Designing a Minibinder for the TSR2 Homolog

The target is the pre-rRNA-processing protein TSR2 homolog from Ovalentaria.

Target sequence: MAAAAASREIFTEGVRAVLHTWPVLQIAVDNGFGGVYGQQKADWIVDVVQQYFHDNADLQQYEVEDFIAELMDQEFNTVVDDGSLPQVSISLLQMFSQWQQGALEQLKHTINTLTQNKSQRAKVTAQPTQSDEESDGETQVRLT

Starting binder: MIRDALAFGNYFLIIYYENGKFYLELLKYDEYEYEIIAETDDIEEVYETAKKIMEDDASEEQLIAIRKLLKRLISLYNQ

Predicted complex (target, then binder):
Amino acid sequence: MAAAAASREIFTEGVRAVLHTWPVLQIAVDNGFGGVYGQQKADWIVDVVQQYFHDNADLQQYEVEDFIAELMDQEFNTVVDDGSLPQVSISLLQMFSQWQQGALEQLKHTINTLTQNKSQRAKVTAQPTQSDEESDGETQVRLT
Amino acid sequence: MIRDALAFGNYFLIIYYENGKFYLELLKYDEYEYEIIAETDDIEEVYETAKKIMEDDASEEQLIAIRKLLKRLISLYNQ
């Protein structure tokens, strides 16, 4: 079954969910490794990655890993070697396979599971929100 | 300023050159603070300090990654 063009946006949302829950990208953006436009770069990378899947038939896991690693190196001067690239790549391939098969409810469920797992990890390891302390204390502890 | 980073284990190792010195910084994923762990005009001190932080558990690929970052810095600033 060929993928429906009207549902293409669901795969893009899946890519966004994977990349927004990936600590390496979030930390790189938050700490300015991409420069002053790091968040815009991160948003653009979502589009680049979804297009990469649509432009290339039969991507293998190592090809996805290499593509994402190259994007992080080129755009954020970051070598990714924390063991996370395989899992990121498998998640993206799973979502693209679900999209190609027209399994859109399964894809939506996979997306929701990713965001729920991120919330649980964030609750255990990071403070979600406090009214005034996070606005000040987290932004910069080192000044040159 | 060009900053090069390696995501390793639960850390970023950050390397850059500024005002005649090399800096090696450590950033843990969940602490939100930088720690300067080397500030020197000796690039070899940066490499040796990075190796110590990565401990004996660093894989060959991870050690190659550190050399890649240092080589990039050396090519830009040529000491």

Every structure and outcome here is a computed prediction, and none has been measured.

1. Are the binder mutations Phe8Tyr and Glu55Gly a good idea or a bad one? A good one: predicted affinity rises. Position 8, on the binder's first strand, only grazes target Asp81 and Asp82 with either ring, and loop position 55 stays off the interface. Elsewhere, binder Arg3 gains a hydrogen bond to the backbone of target Asn31, and binder Phe12 now reaches target Thr78. The mutated residues' own contacts do not explain the gain. This variant becomes the reference, the best design so far, on which the next round builds.

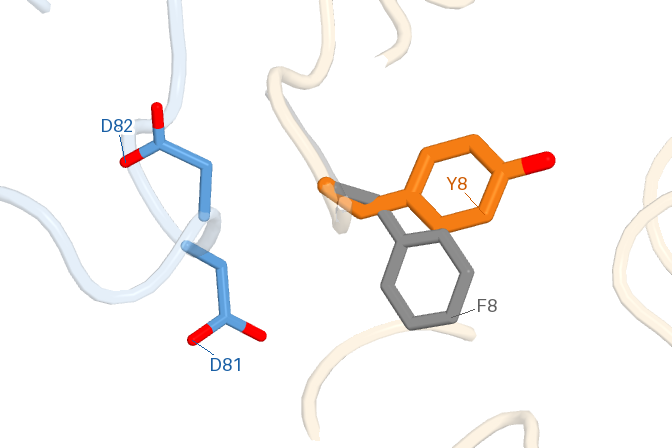
Phe8Tyr beside target Asp81 and Asp82, with the old side chain in gray, the new one in orange and target residues in blue. In every panel, a dashed line is a polar contact in that particular model; the description keeps to bonds found in a majority of the models.

2. How does a variant with Asp4Phe, Ile53Val and Glu61Arg stack up against the reference? Far ahead in predicted binding. On the first strand, Phe4 rests against target Asn77, which the aspartate hardly reached. On the second helix, Arg61 forms a salt bridge with target Asp81, where the glutamate had no lasting contact. Position 53, in the first helix, touches no target residue. Shedding two negative charges plausibly suits this acidic stretch of the target, though no single mutation can claim the credit. All three are carried forward.

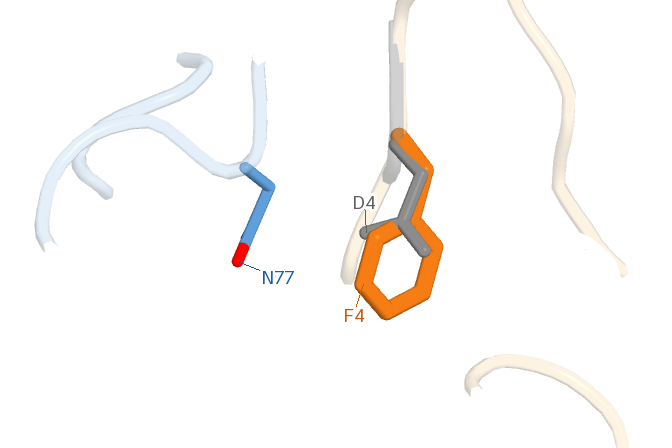
Asp4Phe beside target Asn77.

3. Would Asn10Gly and Ile37Met make the binder better? Probably not; predicted binding looks unchanged. Loop position 10 goes from no contact to brushing target Asp82, and position 37, on the fourth strand, stays clear of the target. The binding pose shifts and binder Phe12 loses target Ala28, apparently at little cost. The reference stands.

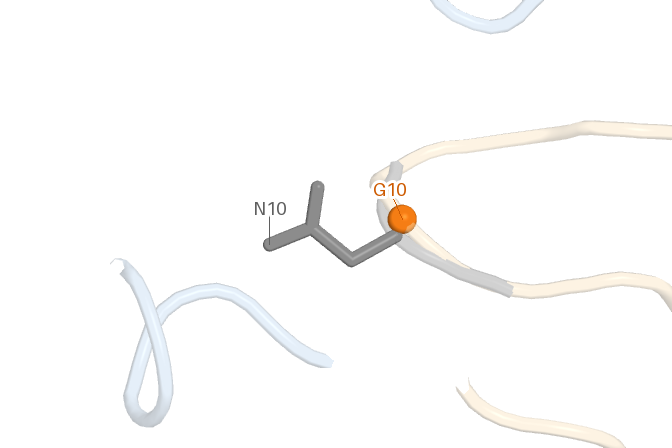
Asn10Gly, with the old binder laid onto the new pose and no target residue near enough to draw.

4. Is it a good idea to combine Leu6Trp, Tyr29Trp, Gln62His and Arg72His? A bad one: predicted binding drops sharply. Trp6, on the first strand, adds a hydrogen bond to target Asp81, but loop residue Trp29 gives up the tyrosine's packing and hydrogen bond with target Asp82. On the second helix, His62 loses the bond to the backbone of target Asp81, and His72, usually uncharged, loses the salt bridge to target Asp73. The salt bridges from binder Arg61 and Lys68 vanish too. These polar losses likely outweigh the gain, and the mutations are dropped.

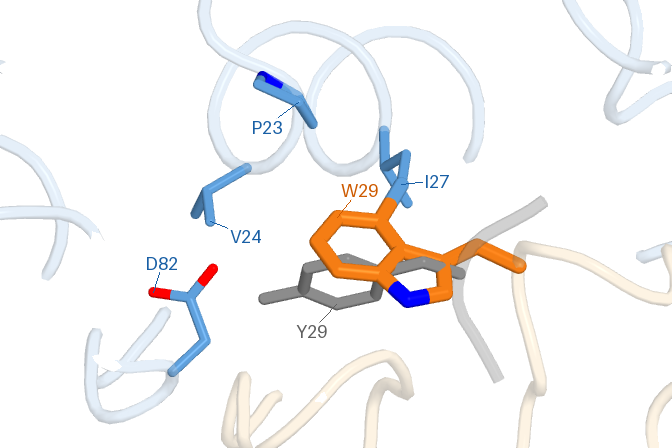
Tyr29Trp with target Pro23, Val24, Ile27 and Asp82, the old binder laid onto the new pose.

5. Where do Thr40Lys and Asp56Lys leave the binder against the reference? Roughly level in the prediction. Neither position, on the fourth strand and in a loop respectively, contacts the target before or after, although binder Arg3 picks up a backbone hydrogen bond to target Asn77. Positive charge seems of little use without an acidic partner in reach, and neither lysine is kept.

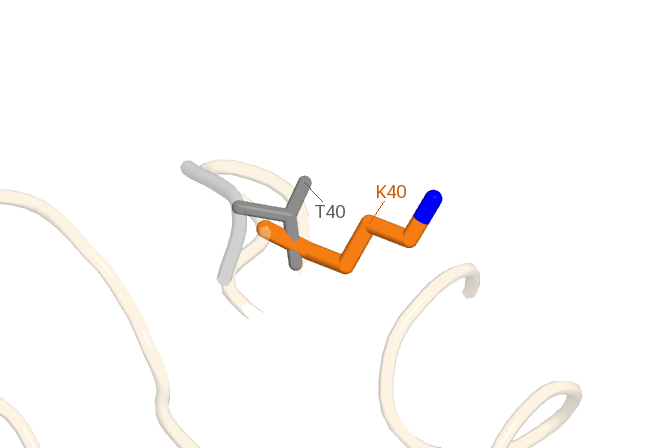
Thr40Lys, with the old binder laid onto the new pose and no target residue close enough to show.

6. Would Phe12His, Ile14Met, Tyr34Arg and Ala65Leu improve the binder? Probably not; it is predicted to be far worse. From the second strand, Phe12 covers target Val24, Ile27, Ala28, Phe33 and Thr78, while the smaller, more polar histidine holds only Val24 and Ile27. Loop residue Arg34 loses the tyrosine's hydrogen bond to target Asn31. Met14 still meets target Phe33, and Leu65, on the second helix, keeps target Val79 and adds Asp81. Poorer cover of a hydrophobic patch is a plausible cause, though four changes blur the blame. The reference holds.

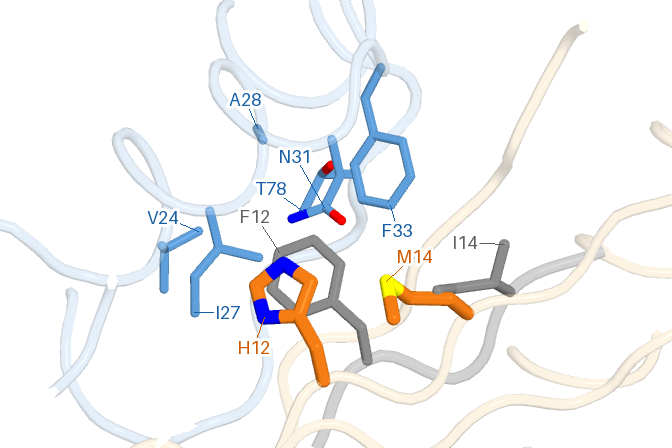
Phe12His and Ile14Met with target Val24, Ile27, Ala28, Asn31, Phe33 and Thr78.

7. What about Gly9Ala, Lys28Pro, Tyr29Phe and Ala65Val: good idea or bad? Good, as computed affinity rises. In a shifted pose, Phe29 gives up the hydrogen bond to target Asp82 but still packs against it and Ile27, and trades target Pro23 for Val24. Val65 offers target Val79 more hydrophobic surface than alanine did. Loop position 9 still only skims target Asp81 and Asp82, and position 28, on the third strand, makes no contact. Binder Phe12 and Tyr34 lose some contacts, so the source of the gain is unclear. This is the new reference.

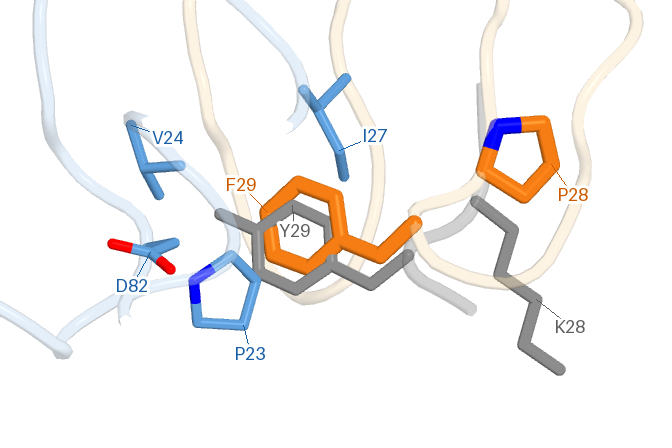
Tyr29Phe and Lys28Pro with target Pro23, Val24, Ile27 and Asp82.

8. How does the variant carrying Ala7Leu and Leu27Met compare? It is predicted to fall far behind, and the model cannot place it on the target with confidence. In the reference, Ala7 tucks against target Val24 while its backbone hydrogen-bonds to that of target Val79, Asp81 and Asp82. Leu27, on the third strand, only brushes target Ile27 and Asn31. The likelier problem is that leucine at position 7 is too bulky for the strands to pair. Both mutations are discarded.

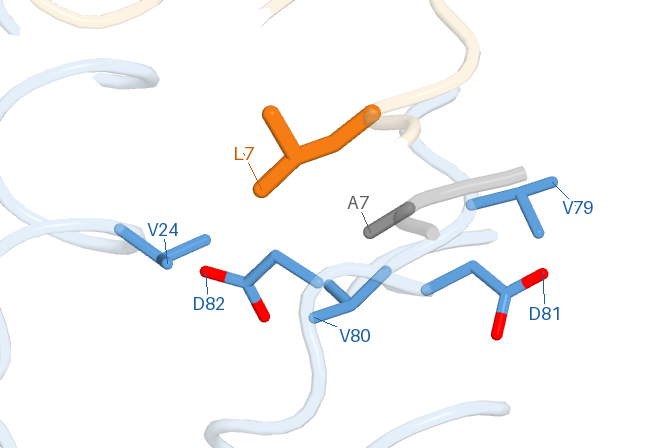
Ala7Leu with target Val24, Val79, Val80, Asp81 and Asp82.

9. Would Leu6Arg, Tyr8Arg, Phe12Tyr and Arg72Gln give a better binder? Probably not; it looks far worse in the model, which finds no reliable binding arrangement. Tyr8 was marginal, but Leu6 lay against target Val79, Phe12 against target Val24, Ile27 and Phe33, and Arg72 paired with target Asp73. Putting a charge and a hydroxyl at hydrophobic contacts while removing a salt bridge could all contribute. None is kept.

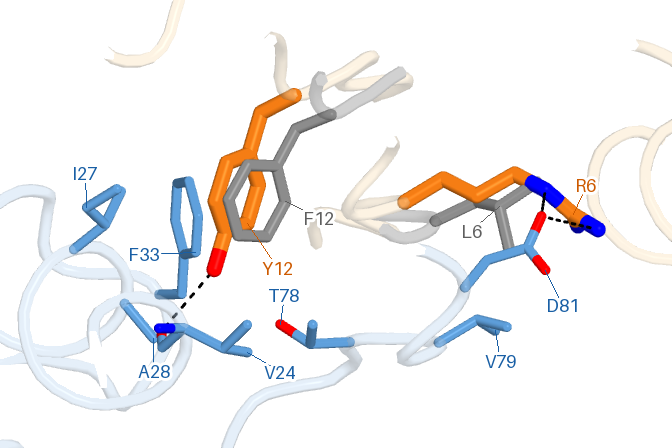
Phe12Tyr and Leu6Arg with target residues including Val24, Ile27, Phe33 and Val79.

10. Is the set Leu6Val, Leu27Ile, Phe29Val and Arg61His a good idea? No; predicted binding drops. Val6 keeps target Val79, and binder position 27 stays peripheral. Val29, however, reaches only target Ile27, losing Val24 and Asp82, and His61 has no salt bridge to target Asp81. The pose moves and binder Phe12 slips off target Phe33. Lost reach and lost charge are both reasonable suspects, and the reference stays.

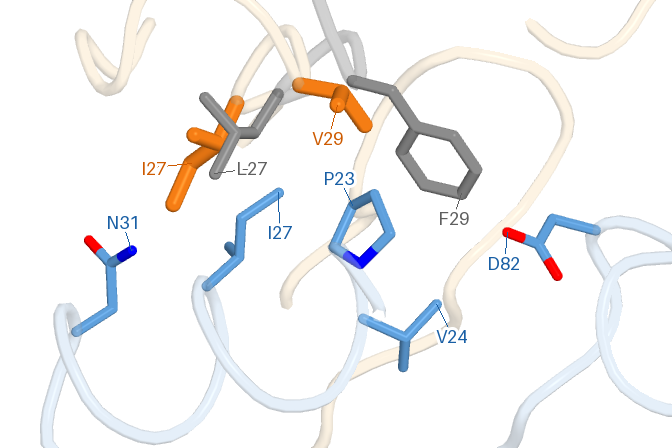
Phe29Val and Leu27Ile with target Pro23, Val24, Ile27, Asn31 and Asp82.

11. How do Met1Pro, Phe4Tyr, Phe29Tyr and Ile36Leu stack up? About level with the reference in predicted binding, so they are not adopted. Positions 1 and 36, at the binder's tip and on its fourth strand, make no lasting contact. Tyr4 lies against target Asn77 as the phenylalanine did. In a shifted pose, Tyr29 regains the hydrogen bond to target Asp82 and exchanges target Val24 for Pro23. Either ring seems to serve at both sites.

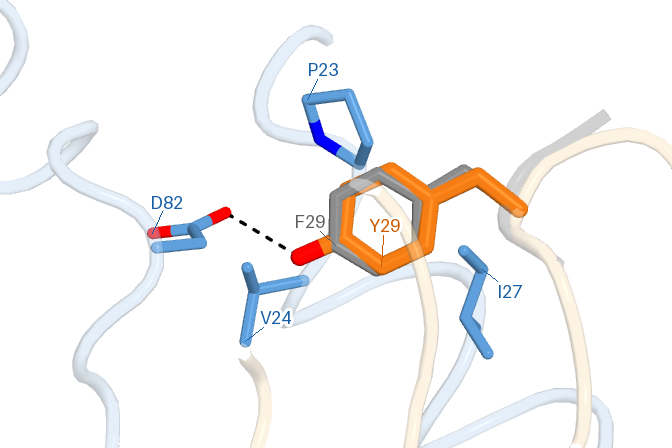
Phe29Tyr with target Pro23, Val24, Ile27 and Asp82.

12. Would Phe4Tyr and Phe29Tyr make a better binder alongside Ala9Gly and Asp41Ser? Probably not; the prediction is about the same. The tyrosines repeat their contacts, Gly9 stays at the edge of target Asp81 and Asp82, and loop position 41 is off the interface. The pose shifts and binder Phe12 recovers target Ala28 and Thr78, with no net benefit. Undoing two of round 7's mutations costs little here, hinting that Pro28 or Val65 mattered more, though neither is tested alone. The reference is unchanged.

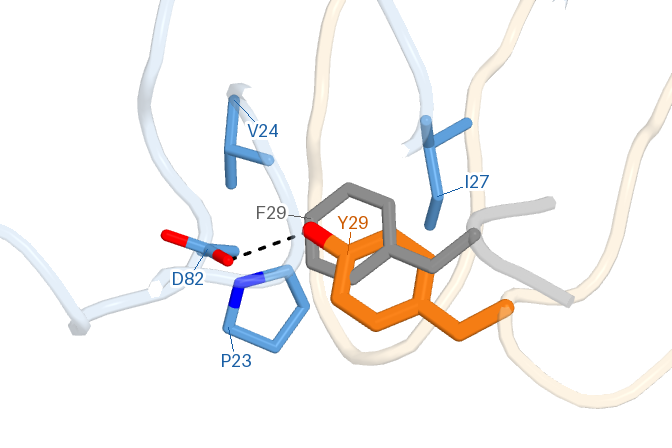
Phe29Tyr shown against target Pro23, Val24, Ile27 and Asp82.

13. Are Phe4Thr and Phe12Ile good or bad for binding? Bad, by the model's estimate. Thr4 still meets target Asn77, and binder Arg72 gains a hydrogen bond to that residue as the pose shifts. Ile12 keeps target Ile27 and Phe33 but loses Val24. Isoleucine is hydrophobic too, so the breadth of the ring may be what counts, although the smaller residue at position 4 could share the blame. Both phenylalanines stay.

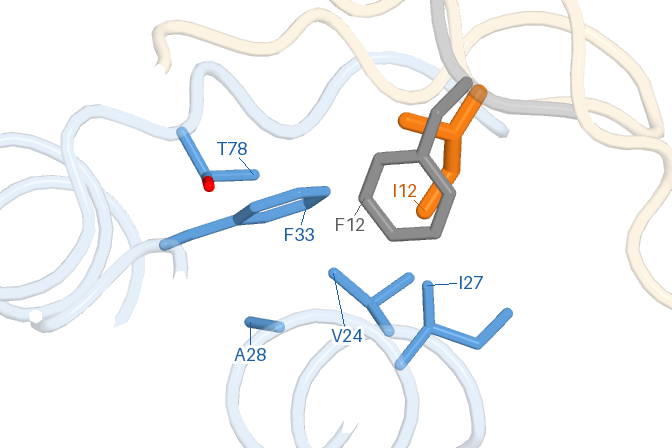
Phe12Ile with target Val24, Ile27, Ala28, Phe33 and Thr78.

14. Where does a variant with Ala5Thr and Phe29Ile stand? Behind the reference in predicted binding, and it is set aside. On the first strand, Thr5 preserves the alanine's packing with target Phe33 and Thr78 and its backbone bonds to target Asn77 and Val79. Ile29, in a shifted pose, touches target Pro23 and Ile27 but loses Val24 and Asp82. Tryptophan and valine at this position also missed Asp82, in variants that also fared worse, which suggests that this contact matters.

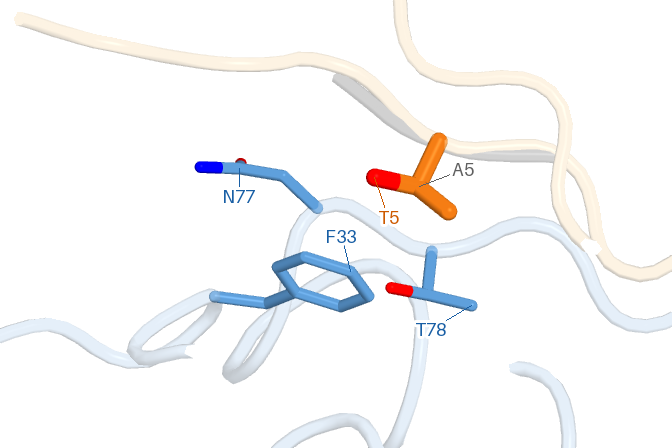
Ala5Thr with target Phe33, Asn77 and Thr78.

15. Would Phe12Ser, Ile14Arg and Arg61Lys help? Probably not; predicted binding is far worse, with no trustworthy placement on the target. Lysine retains the charge with which Arg61 paired with target Asp81, so suspicion falls on the second strand. There, a small polar residue and a charged one replace the pair that covered target Val24, Ile27 and Phe33. The reference remains.

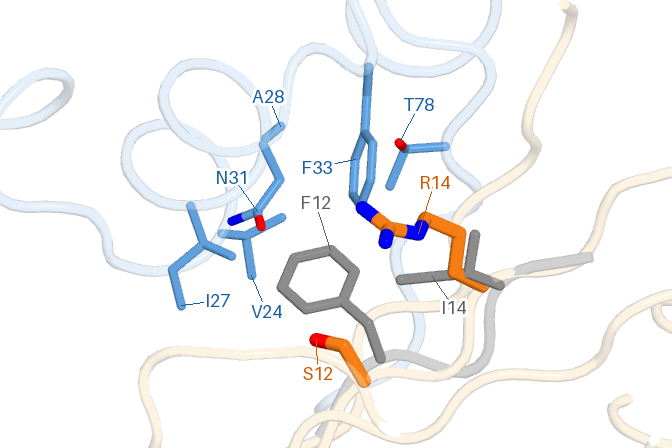
Phe12Ser and Ile14Arg with target residues including Val24, Ile27 and Phe33, the variant laid onto the earlier design's pose.

16. Are Ala9Val and Ile14Val a good idea or a bad one? Neither, really: predicted binding holds steady. Val9 only grazes target Asp81 and Asp82, as alanine did, and Val14 keeps target Phe33. The pose shifts, bringing binder Phe12 onto target Thr78 and binder Leu27 onto target Asn31. Position 14 apparently tolerates a smaller hydrophobic residue, but the pair is not carried forward.

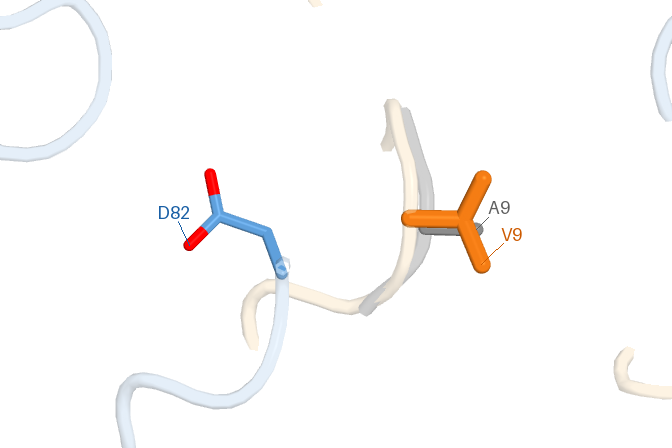
Ala9Val beside target Asp82, with the old binder laid onto the new pose.

17. How does the variant with Tyr8Lys and Phe12Leu measure up? Far behind the reference, according to the prediction. Lys8 turns a glancing contact into a salt bridge with target Asp81. Leu12, though, holds only target Ile27, losing Val24 and Phe33, and binder Phe29 leaves target Asp82 as the pose moves. A new salt bridge seemingly cannot make up for the lost hydrophobic packing, so both mutations are dropped.

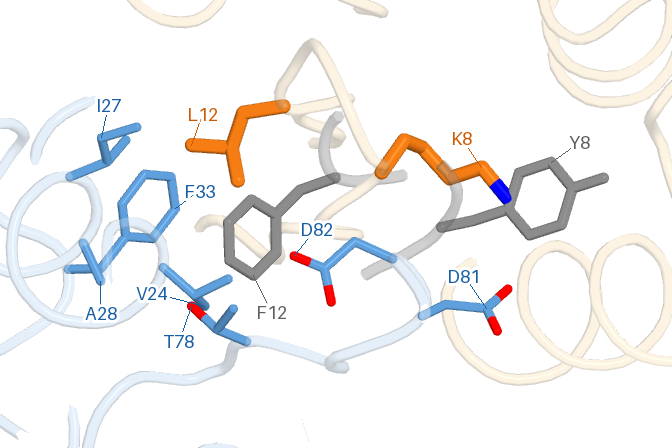
Phe12Leu and Tyr8Lys with target residues including Val24, Ile27, Phe33 and Asp81.

18. Would Arg3Lys and Leu69Ile make the binder better? Probably not; it looks unchanged in the model. In the loop before the first strand, Arg3 lay against target Phe33, while Lys3 only skims it and target Asn31 and Asn77. On the second helix, position 69 loses its faint contact with target Val79 in a shifted pose. Both contacts seem dispensable, and the reference stays.

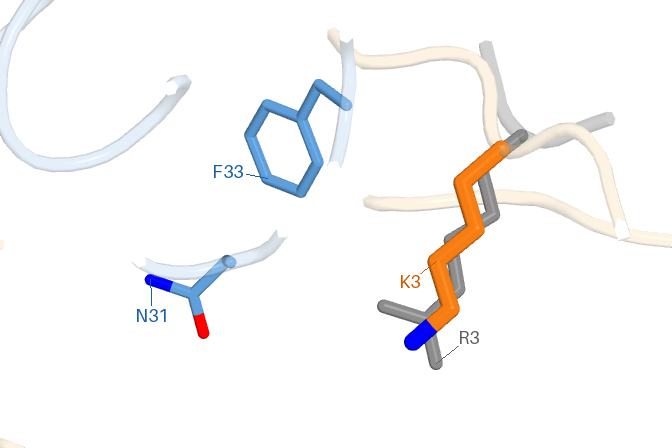
Arg3Lys beside target Asn31 and Phe33.

The best design is the reference from round 7, which carries the mutations of rounds 1, 2 and 7. It is predicted to bind far better than the starting binder, with a confidently modelled interface.

Final binder: MIRFALAYANYFLIIYYENGKFYLELLPFDEYEYEIIAETDDIEEVYETAKKVMGDDASERQLIVIRKLLKRLISLYNQ

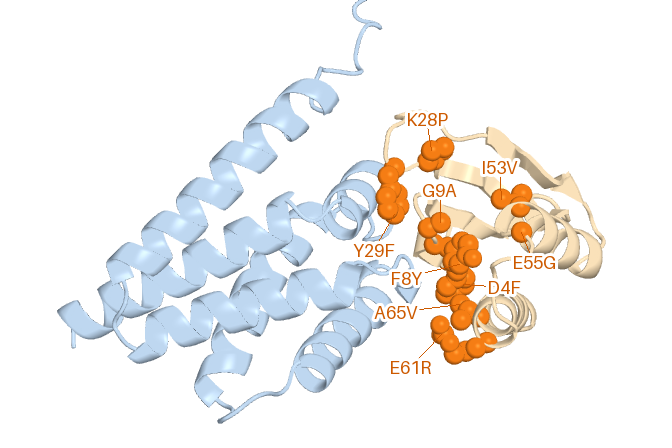
The final complex, with the target in pale blue, the binder in pale orange and side chains that differ from the start as orange spheres.

So what does this target want? Since mutations always came in groups, each preference is an inference. The predictions favor a first strand that pairs its backbone with the target from Asn77 to Asp82, with small side chains at binder positions 5 and 7, a hydrophobic one at 6 and an aromatic one at 4. They favor phenylalanine at 12 over target Val24, Ile27 and Phe33, as every variant replacing it fared worse, with isoleucine or valine beside it at 14. Position 29 does best with phenylalanine or tyrosine reaching both target Ile27 and Asp82. On the second helix, the favored design sets Val65 against target Val79, and Arg61 and Arg72 against target Asp81 and Asp73.

The predictions argue against bulk at position 7, polar or charged residues on the hydrophobic patch, aliphatic substitutes for the rings at 12 and 29, and giving up either helix arginine. Positive charge placed away from the interface brings no computed benefit.